# Designing an antibody against a Nocardiopsis Clp protease N-terminal domain-containing protein

Target sequence: MSDTAFTPRLQQAVARARRIAAEHGVTDDAGRPVVGTEHLFLAILDDGYAVPTQALEERHNVESLKEAVLRVMRTPEYRGRTPPA

Starting antibody Fv, heavy and light variable domains: VH: QVQLVQSGAEVKKPGSSVKVSCKASGGTFRRNVISWVRQAPGQGLEWMGGITILLILTNYAQKFQGRVTITADESTSTAYMELSSLRSEDTAVYYCARIERDYNKKKRRYAEYFAIWGQGTTVTVSS VL: QSALTQPASVSASPGQSITISCTGTSSDVGYYGPISWYQQHPGKAPKLLIFDDNDRPSGVSHRFSGSKSGNTASLTISGLQAEDEADYYCASPVDTTYIVFGTGTKVTVL

Structure prediction before any mutation:
Amino acid sequence: MSDTAFTPRLQQAVARARRIAAEHGVTDDAGRPVVGTEHLFLAILDDGYAVPTQALEERHNVESLKEAVLRVMRTPEYRGRTPPA
Amino acid sequence: QVQLVQSGAEVKKPGSSVKVSCKASGGTFRRNVISWVRQAPGQGLEWMGGITILLILTNYAQKFQGRVTITADESTSTAYMELSSLRSEDTAVYYCARIERDYNKKKRRYAEYFAIWGQGTTVTVSS
Amino acid sequence: QSALTQPASVSASPGQSITISCTGTSSDVGYYGPISWYQQHPGKAPKLLIFDDNDRPSGVSHRFSGSKSGNTASLTISGLQAEDEADYYCASPVDTTYIVFGTGTKVTVL
Repeated sequence: MSDTAFTPRLQQAVARARRIAAEHGVTDDAGRPVVGTEHLFLAILDDGYAVPTQALEERHNVESLKEAVLRVMRTPEYRGRTPPA
Repeated sequence: QVQLVQSGAEVKKPGSSVKVSCKASGGTFRRNVISWVRQAPGQGLEWMGGITILLILTNYAQKFQGRVTITADESTSTAYMELSSLRSEDTAVYYCARIERDYNKKKRRYAEYFAIWGQGTTVTVSS
Repeated sequence: QSALTQPASVSASPGQSITISCTGTSSDVGYYGPISWYQQHPGKAPKLLIFDDNDRPSGVSHRFSGSKSGNTASLTISGLQAEDEADYYCASPVDTTYIVFGTGTKVTVL
């Protein structure tokens, strides 16, 4: 059982992660989109008011971080994998 | 200089669809966030939806969910908005606008705003 | 989808100052992010006037200023001029996915 609640911002991040996974074609054996940490990380980075995003803006180009993640997601090695975790 | 240039005026019959284009120049198109905003005669601005092109992530206002489709074509640097099942109350000027998403280091916060607007496309729905 | 409430119209003589309010209904204005303001002349596209609550883009006169207190954002136009006659809109994020415009204010220069 869970003793913790999600903030509204986290709930919206999870919803956005689901849509990102659907758009990028990662599916399970039943053809359903599978949400990974990469999709959640992209969803967080696309939220300028999320604490991790604001922290990263101090020393990084967040758009370049999104592009780096997307680049790995386009590789044959990534696309050929059954989602490990 | 960054510009958004929209397609020309359209006259449509009820029940049909319209597809408005928004060609972007300047900058890196795939990093754009494009919104669509309409304005009926004598009325205020109404946000319809938008697309984060880098992520192919669309968001629609609830009022338009199911009738609006927003897309982008990187090869032509053009965003599109298609509105289906048109009715007379869809008569409006339709704008595309580019959202800037900036982190202000002095204020230590993020801001989003409609930095650049297209010239508008008049869509008239009449029988 | 809730609109932000603005007065329908405001008028004043040249040289005077006016203030336009923008008030949310169920939470503090700008809770999901800062407010922006737009000016629209008849037949023209809107133009960014203020962003990040009170910042001016280059080319926008210092006569325009923005502020926020509680659930109300305000746009002040000082030294009112004839070309300031236009419609004015605030905009606020209402969650992490979309933005709502205010109801709009027509400014008339007498």

The site on this Nocardiopsis protein is mostly helical. It mixes hydrophobic L42 and L70 with acidic D46, E57, E58 and E67, basic R9, R16 and R19, and a loop carrying D47, G48 and Y49.

Antibody residues are marked heavy or light, and all others belong to the target. Numbering runs sequentially along each chain. Every structure and outcome here is a computed prediction, with nothing measured at the bench. Each variant is built from and compared with the reference, the best design so far.

## Heavy L54I and heavy Y110D

Q: Heavy L54 rests against K66, E67 and L70, and heavy Y110 against G48 and Y49. Is the variant with isoleucine and aspartate here a weaker or stronger partner?

A: Much weaker, by prediction, with no reliable pose. The aspartate may be repelled by nearby E57, though the isoleucine could also contribute.

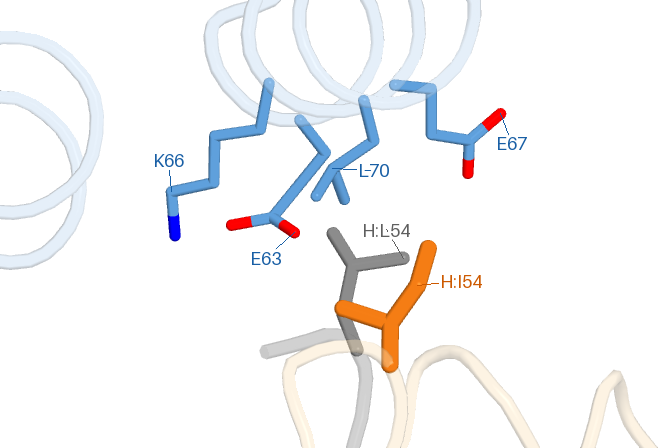
Heavy L54I overlaid on the reference pose near K66, E67 and L70, with the old side chain gray, the new one orange and target residues blue. Only one of the repeated predictions is pictured each time, with dashes for its possible hydrogen bonds; some don't hold up in repeat predictions, and the text doesn't count them.

## Heavy L55T and heavy Y103I

Q: Heavy L55 touches L42, D46 and L70 and makes a backbone hydrogen bond to H24. Heavy Y103 meets Q54 and E57 and hydrogen-bonds to E58. Do these substitutions favour binding?

A: They disfavour predicted binding, and the pose is uncertain. Small, polar threonine may cover the target's leucines poorly, and isoleucine lacks tyrosine's broad ring.

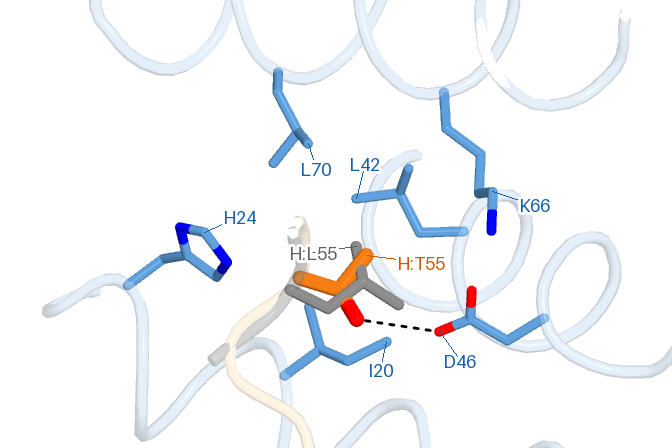
Heavy L55T with H24, L42, D46 and L70.

## Heavy T52V and heavy R101H

Q: Heavy T52 touches D46, while heavy R101 forms a salt bridge with D46 and hydrogen-bonds to its backbone. Do valine and histidine make the antibody stick better?

A: No, modelled binding is far worse, with no dependable pose. Histidine is shorter than arginine and mostly neutral, and valine has no hydroxyl, so both may suit this acidic spot poorly.

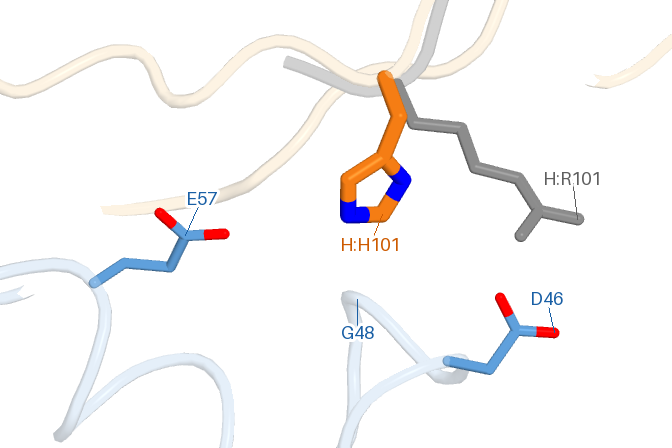
Heavy R101H overlaid on the reference pose near D46, G48 and E57.

## Heavy R31K and light Y32G

Q: Heavy R31 touches E63, hydrogen-bonds to S64 and pairs with E67. Light Y32 only grazes P8, R9 and Y49. Which way does affinity move with lysine and glycine?

A: Sharply downward in the prediction, leaving the new contacts unresolved. Lysine keeps the charge, so added flexibility from glycine in the light chain loop is a plausible cause, though not an isolated one.

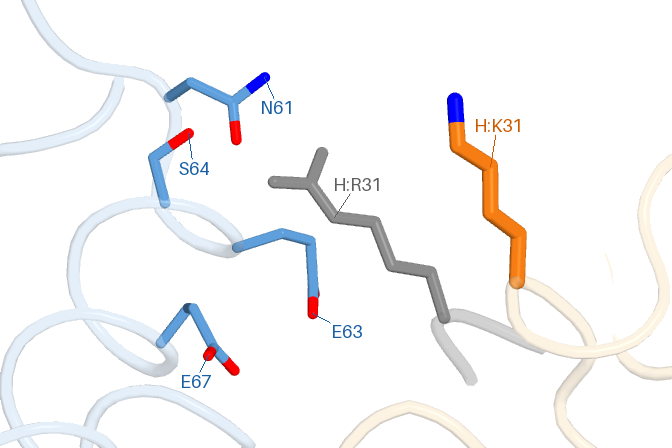
Heavy R31K with E63, S64 and E67.

## Heavy L57V and heavy T58S

Q: Heavy L57 lies against R19, and heavy T58 hydrogen-bonds to it through the backbone. What does trimming both side chains do?

A: It weakens computed binding, and no clear pose emerges. Valine may fall short of R19, while serine could support the loop less well.

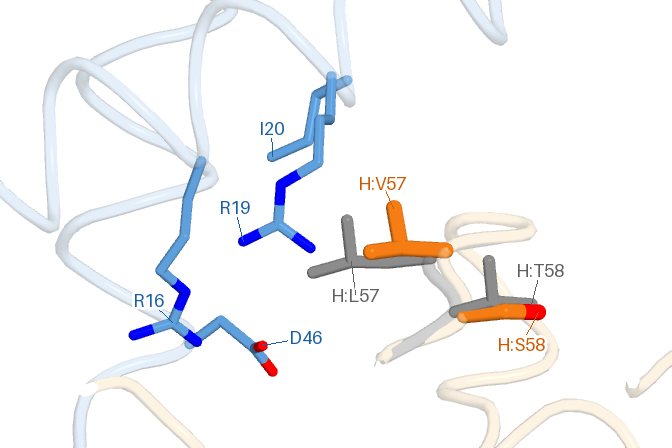
Heavy L57V and heavy T58S overlaid on the reference pose near R16, R19 and I20.

## Heavy R101Q and light D95E

Q: Heavy R101 pairs with D46, and light D95 touches Q12. Do glutamine and glutamate make a weaker or stronger partner?

A: A far weaker one is predicted, without a trustworthy pose. Losing a positive charge beside an acidic patch is a likely cost, although the longer glutamate may matter too.

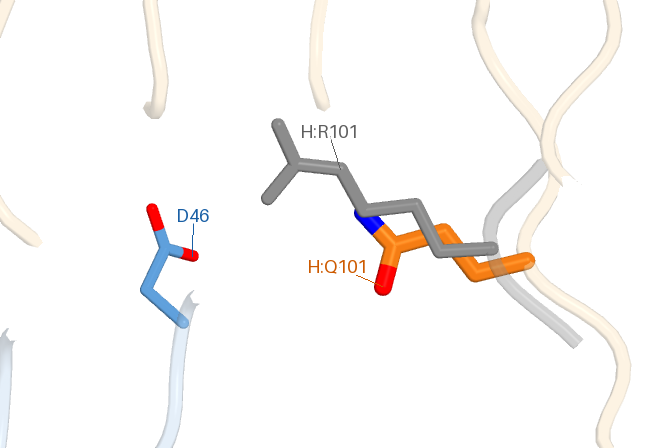
Heavy R101Q overlaid on the reference pose beside D46.

## Heavy R30K and heavy T58V

Q: Heavy R30 forms a salt bridge with E67, and the heavy T58 backbone bonds to R19. Do lysine and valine favour or disfavour binding?

A: They are expected to disfavour it, and the placement is uncertain. The old contacts do not explain this, since both the charge and the backbone groups remain.

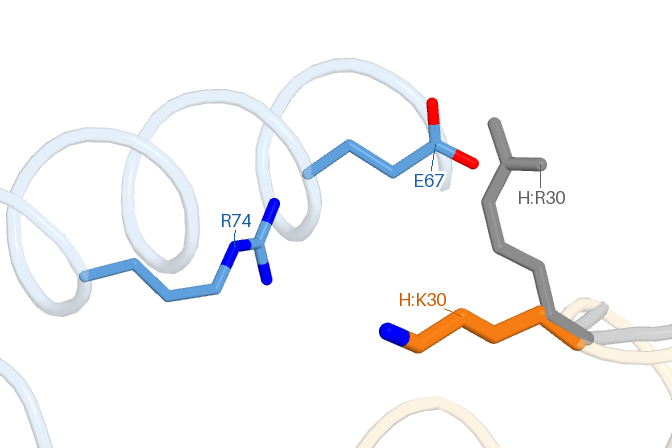
Heavy R30K with E67 and R74.

## Heavy R31S and heavy Y110W

Q: Heavy R31 engages E63, S64 and E67, while heavy Y110 covers G48 and Y49. Does shrinking one and enlarging the other improve the grip?

A: No, predicted binding stays about level, so the starting design remains the reference. Heavy S31 makes no lasting contact. Heavy W110 touches D47, G48 and T53 and makes a backbone hydrogen bond to Y49. Hydrogen bonds from heavy R101 to the D46 backbone and from heavy Y103 to E58 disappear. Gains and losses may cancel.

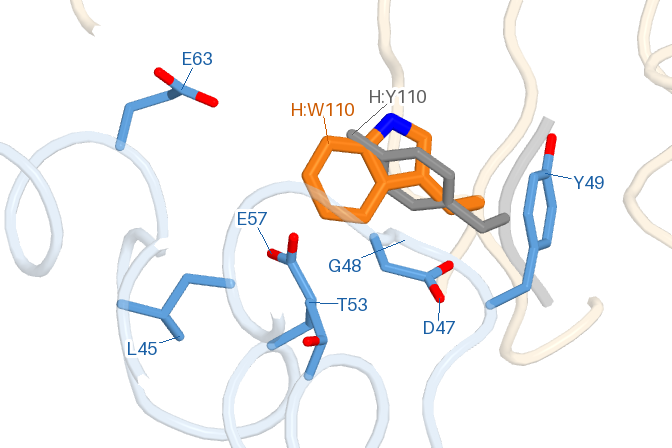
Heavy Y110W with D47, G48, Y49 and T53.

## Heavy L55M and light T96Y

Q: Heavy L55 sits against L42, D46 and L70. Light T96 touches R9 and D47 and hydrogen-bonds to Q12. What do methionine and tyrosine do to binding?

A: They weaken it in the model, which settles on no firm pose. Flexible methionine may fit less snugly, or tyrosine may be too bulky.

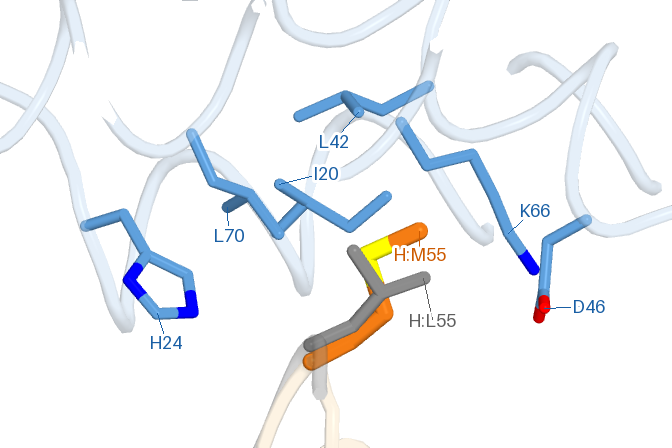
Heavy L55M with H24, L42, D46 and L70.

## Heavy N59K and light G33I

Q: Heavy N59 hydrogen-bonds to R19, and light G33 just brushes Y49. Where does affinity go with lysine and isoleucine?

A: Predicted affinity falls steeply, and the pose is unreliable. Lysine may repel R19, and isoleucine may crowd a position that had no side chain.

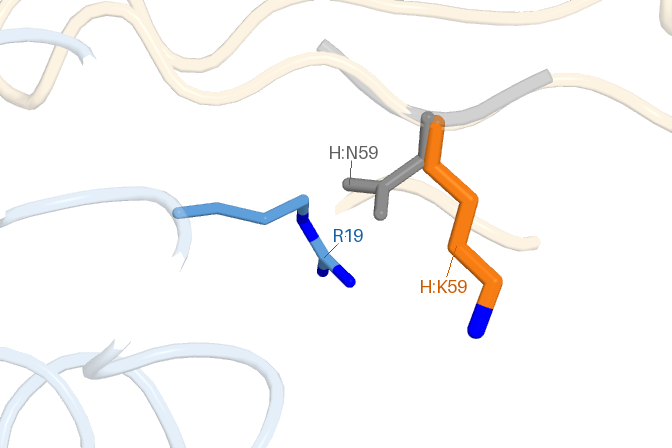
Heavy N59K beside R19.

## Heavy R101Q and heavy A111L

Q: Heavy R101 bonds to D46, while heavy A111 scarcely reaches Y49. Is the variant with glutamine and leucine weaker or stronger?

A: Much weaker, as computed, with no credible pose. Heavy R101Q now fares badly alongside two different substitutions, which suggests that the arginine matters.

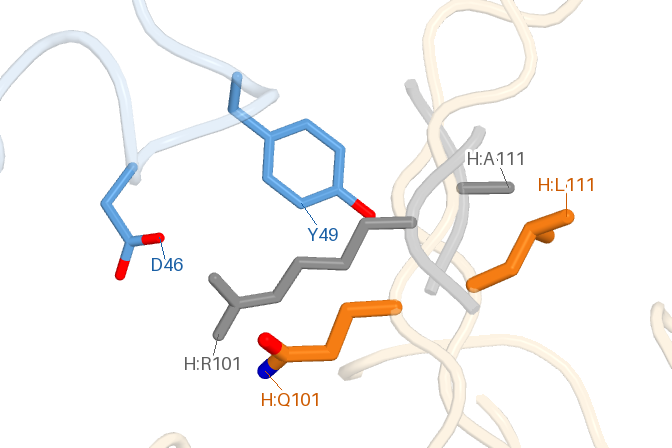
Heavy R101Q and heavy A111L with D46 and Y49.

## Heavy Y110T and light G33L

Q: Heavy Y110 leans on G48 and Y49, and light G33 skims Y49. Do threonine and leucine favour binding?

A: They strongly disfavour modelled binding, and the contacts cannot be assigned. Bulk in place of light G33 is again a suspect, though threonine may also fit poorly.

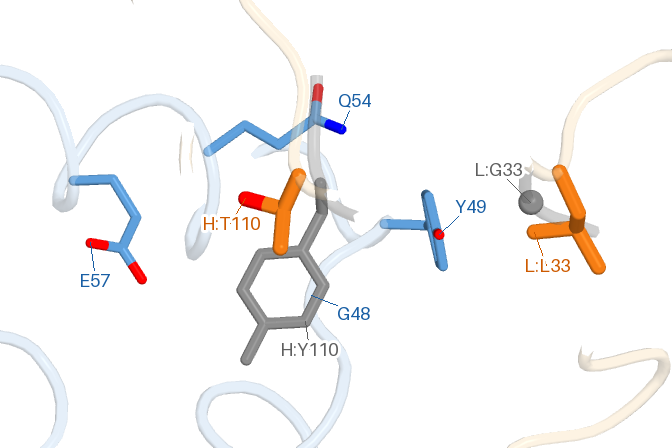
Heavy Y110T and light G33L overlaid on the reference pose near G48, Y49, Q54 and E57.

## Heavy Y103F and light T96P

Q: Heavy Y103 touches Q54 and E57 and hydrogen-bonds to E58. Light T96 touches R9 and D47 and hydrogen-bonds to Q12. Does the antibody stick better with phenylalanine and proline?

A: Yes, predicted binding improves, and this variant becomes the reference. Heavy F103 rests on E57 and light P96 on D47, without the old hydrogen bonds. Heavy N59 also loses its bond to R19, and light T97 its contact with R16. These losses do not explain the gain. Proline may stiffen its loop in a useful shape while phenylalanine preserves the ring.

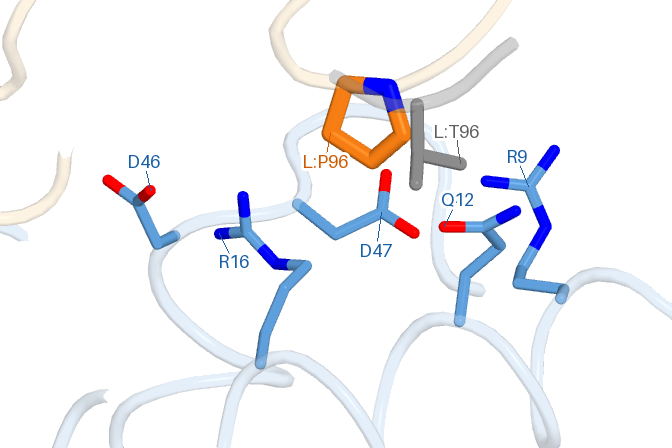
Light T96P with R9, Q12, R16 and D47.

## Heavy R101H and light P96Y

Q: In the new reference, heavy R101 still pairs with D46, and light P96 touches D47. Which way do histidine and tyrosine move affinity?

A: Far downward, by prediction, with no secure pose, so neither is kept. Both residues appear in earlier weakened variants, consistent with a cost from lost charge, added bulk or both.

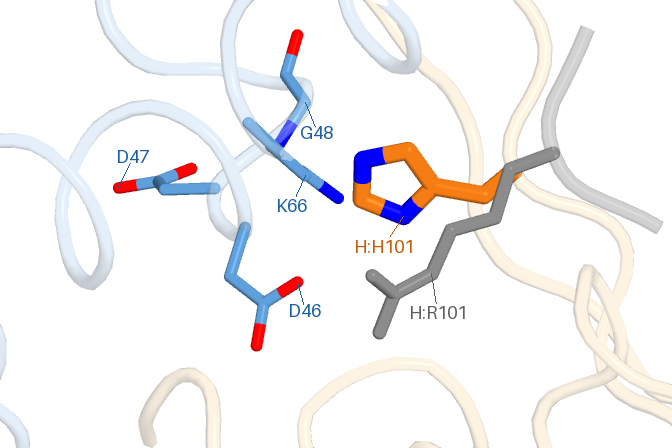
Heavy R101H with D46, D47, G48 and K66.

## Heavy K107R and heavy Y110N

Q: Heavy K107 has no persistent target contact, while heavy Y110 now lies against G48, Y49 and E57. What do arginine and asparagine do to binding?

A: They greatly strengthen predicted binding, and both join the reference. Heavy R107 still makes no lasting contact. Heavy N110 hydrogen-bonds to E57 and the G48 backbone, and through its own backbone to Q54. Heavy T52 gains a hydrogen bond to D46, and heavy N59 regains its bond to R19. Meanwhile, heavy R101 loses its D46 salt bridge, light Y32 its packing against R9, and light P93 its contact with Y49. Asparagine's polar network is a plausible cause, but neither substitution is tested alone.

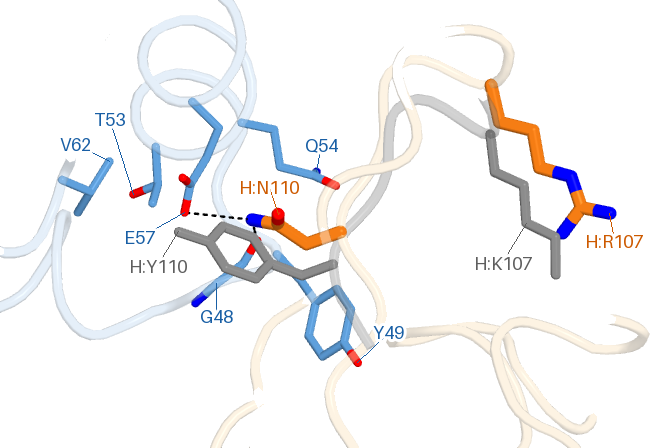
Heavy Y110N and heavy K107R with G48, Y49, Q54 and E57.

## The design with heavy Y103F, K107R and Y110N and light T96P

The best design carries these four substitutions and is predicted to bind far better than the starting antibody, with a confidently modelled interface.

Its sequence: VH: QVQLVQSGAEVKKPGSSVKVSCKASGGTFRRNVISWVRQAPGQGLEWMGGITILLILTNYAQKFQGRVTITADESTSTAYMELSSLRSEDTAVYYCARIERDFNKKRRRNAEYFAIWGQGTTVTVSS VL: QSALTQPASVSASPGQSITISCTGTSSDVGYYGPISWYQQHPGKAPKLLIFDDNDRPSGVSHRFSGSKSGNTASLTISGLQAEDEADYYCASPVDPTYIVFGTGTKVTVL

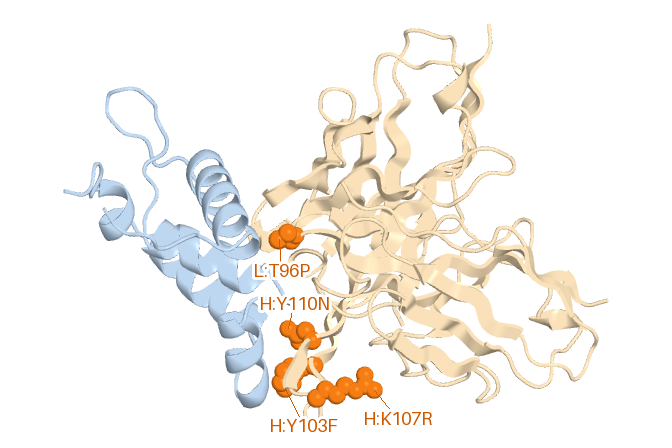
The final complex, with the target pale blue, the antibody pale orange and the substituted side chains as orange spheres.

## What this target wants

The predictions favour a hydrophobic tip on the second heavy chain binding loop, with heavy L54 and heavy L55 against L70 and the latter also against L42. Around it, heavy T52 offers a hydroxyl to D46, while heavy L57, T58 and N59 hold R19.

Along the acidic surface, they favour a long, positive side chain at heavy 101. In the best design this arginine pairs with E57 and bonds to the L45 and D46 backbones, and every variant replacing it fares far worse. Heavy R31 and heavy R108 add salt bridges to E67 and E58. An aromatic ring at heavy 103 and a small, neutral amide at heavy 110 appear to suit the surface around E57. On the light chain, compact P96 meets the target's P8, R9 and Q12, and light P34 rests on Y49.

Because the substitutions come in pairs, individual warnings are tentative. The predictions argue against aspartate at heavy 110, lysine at heavy 59, replacing heavy L55 or heavy T58, glycine at light 32, and bulky side chains at light 33 or light 96.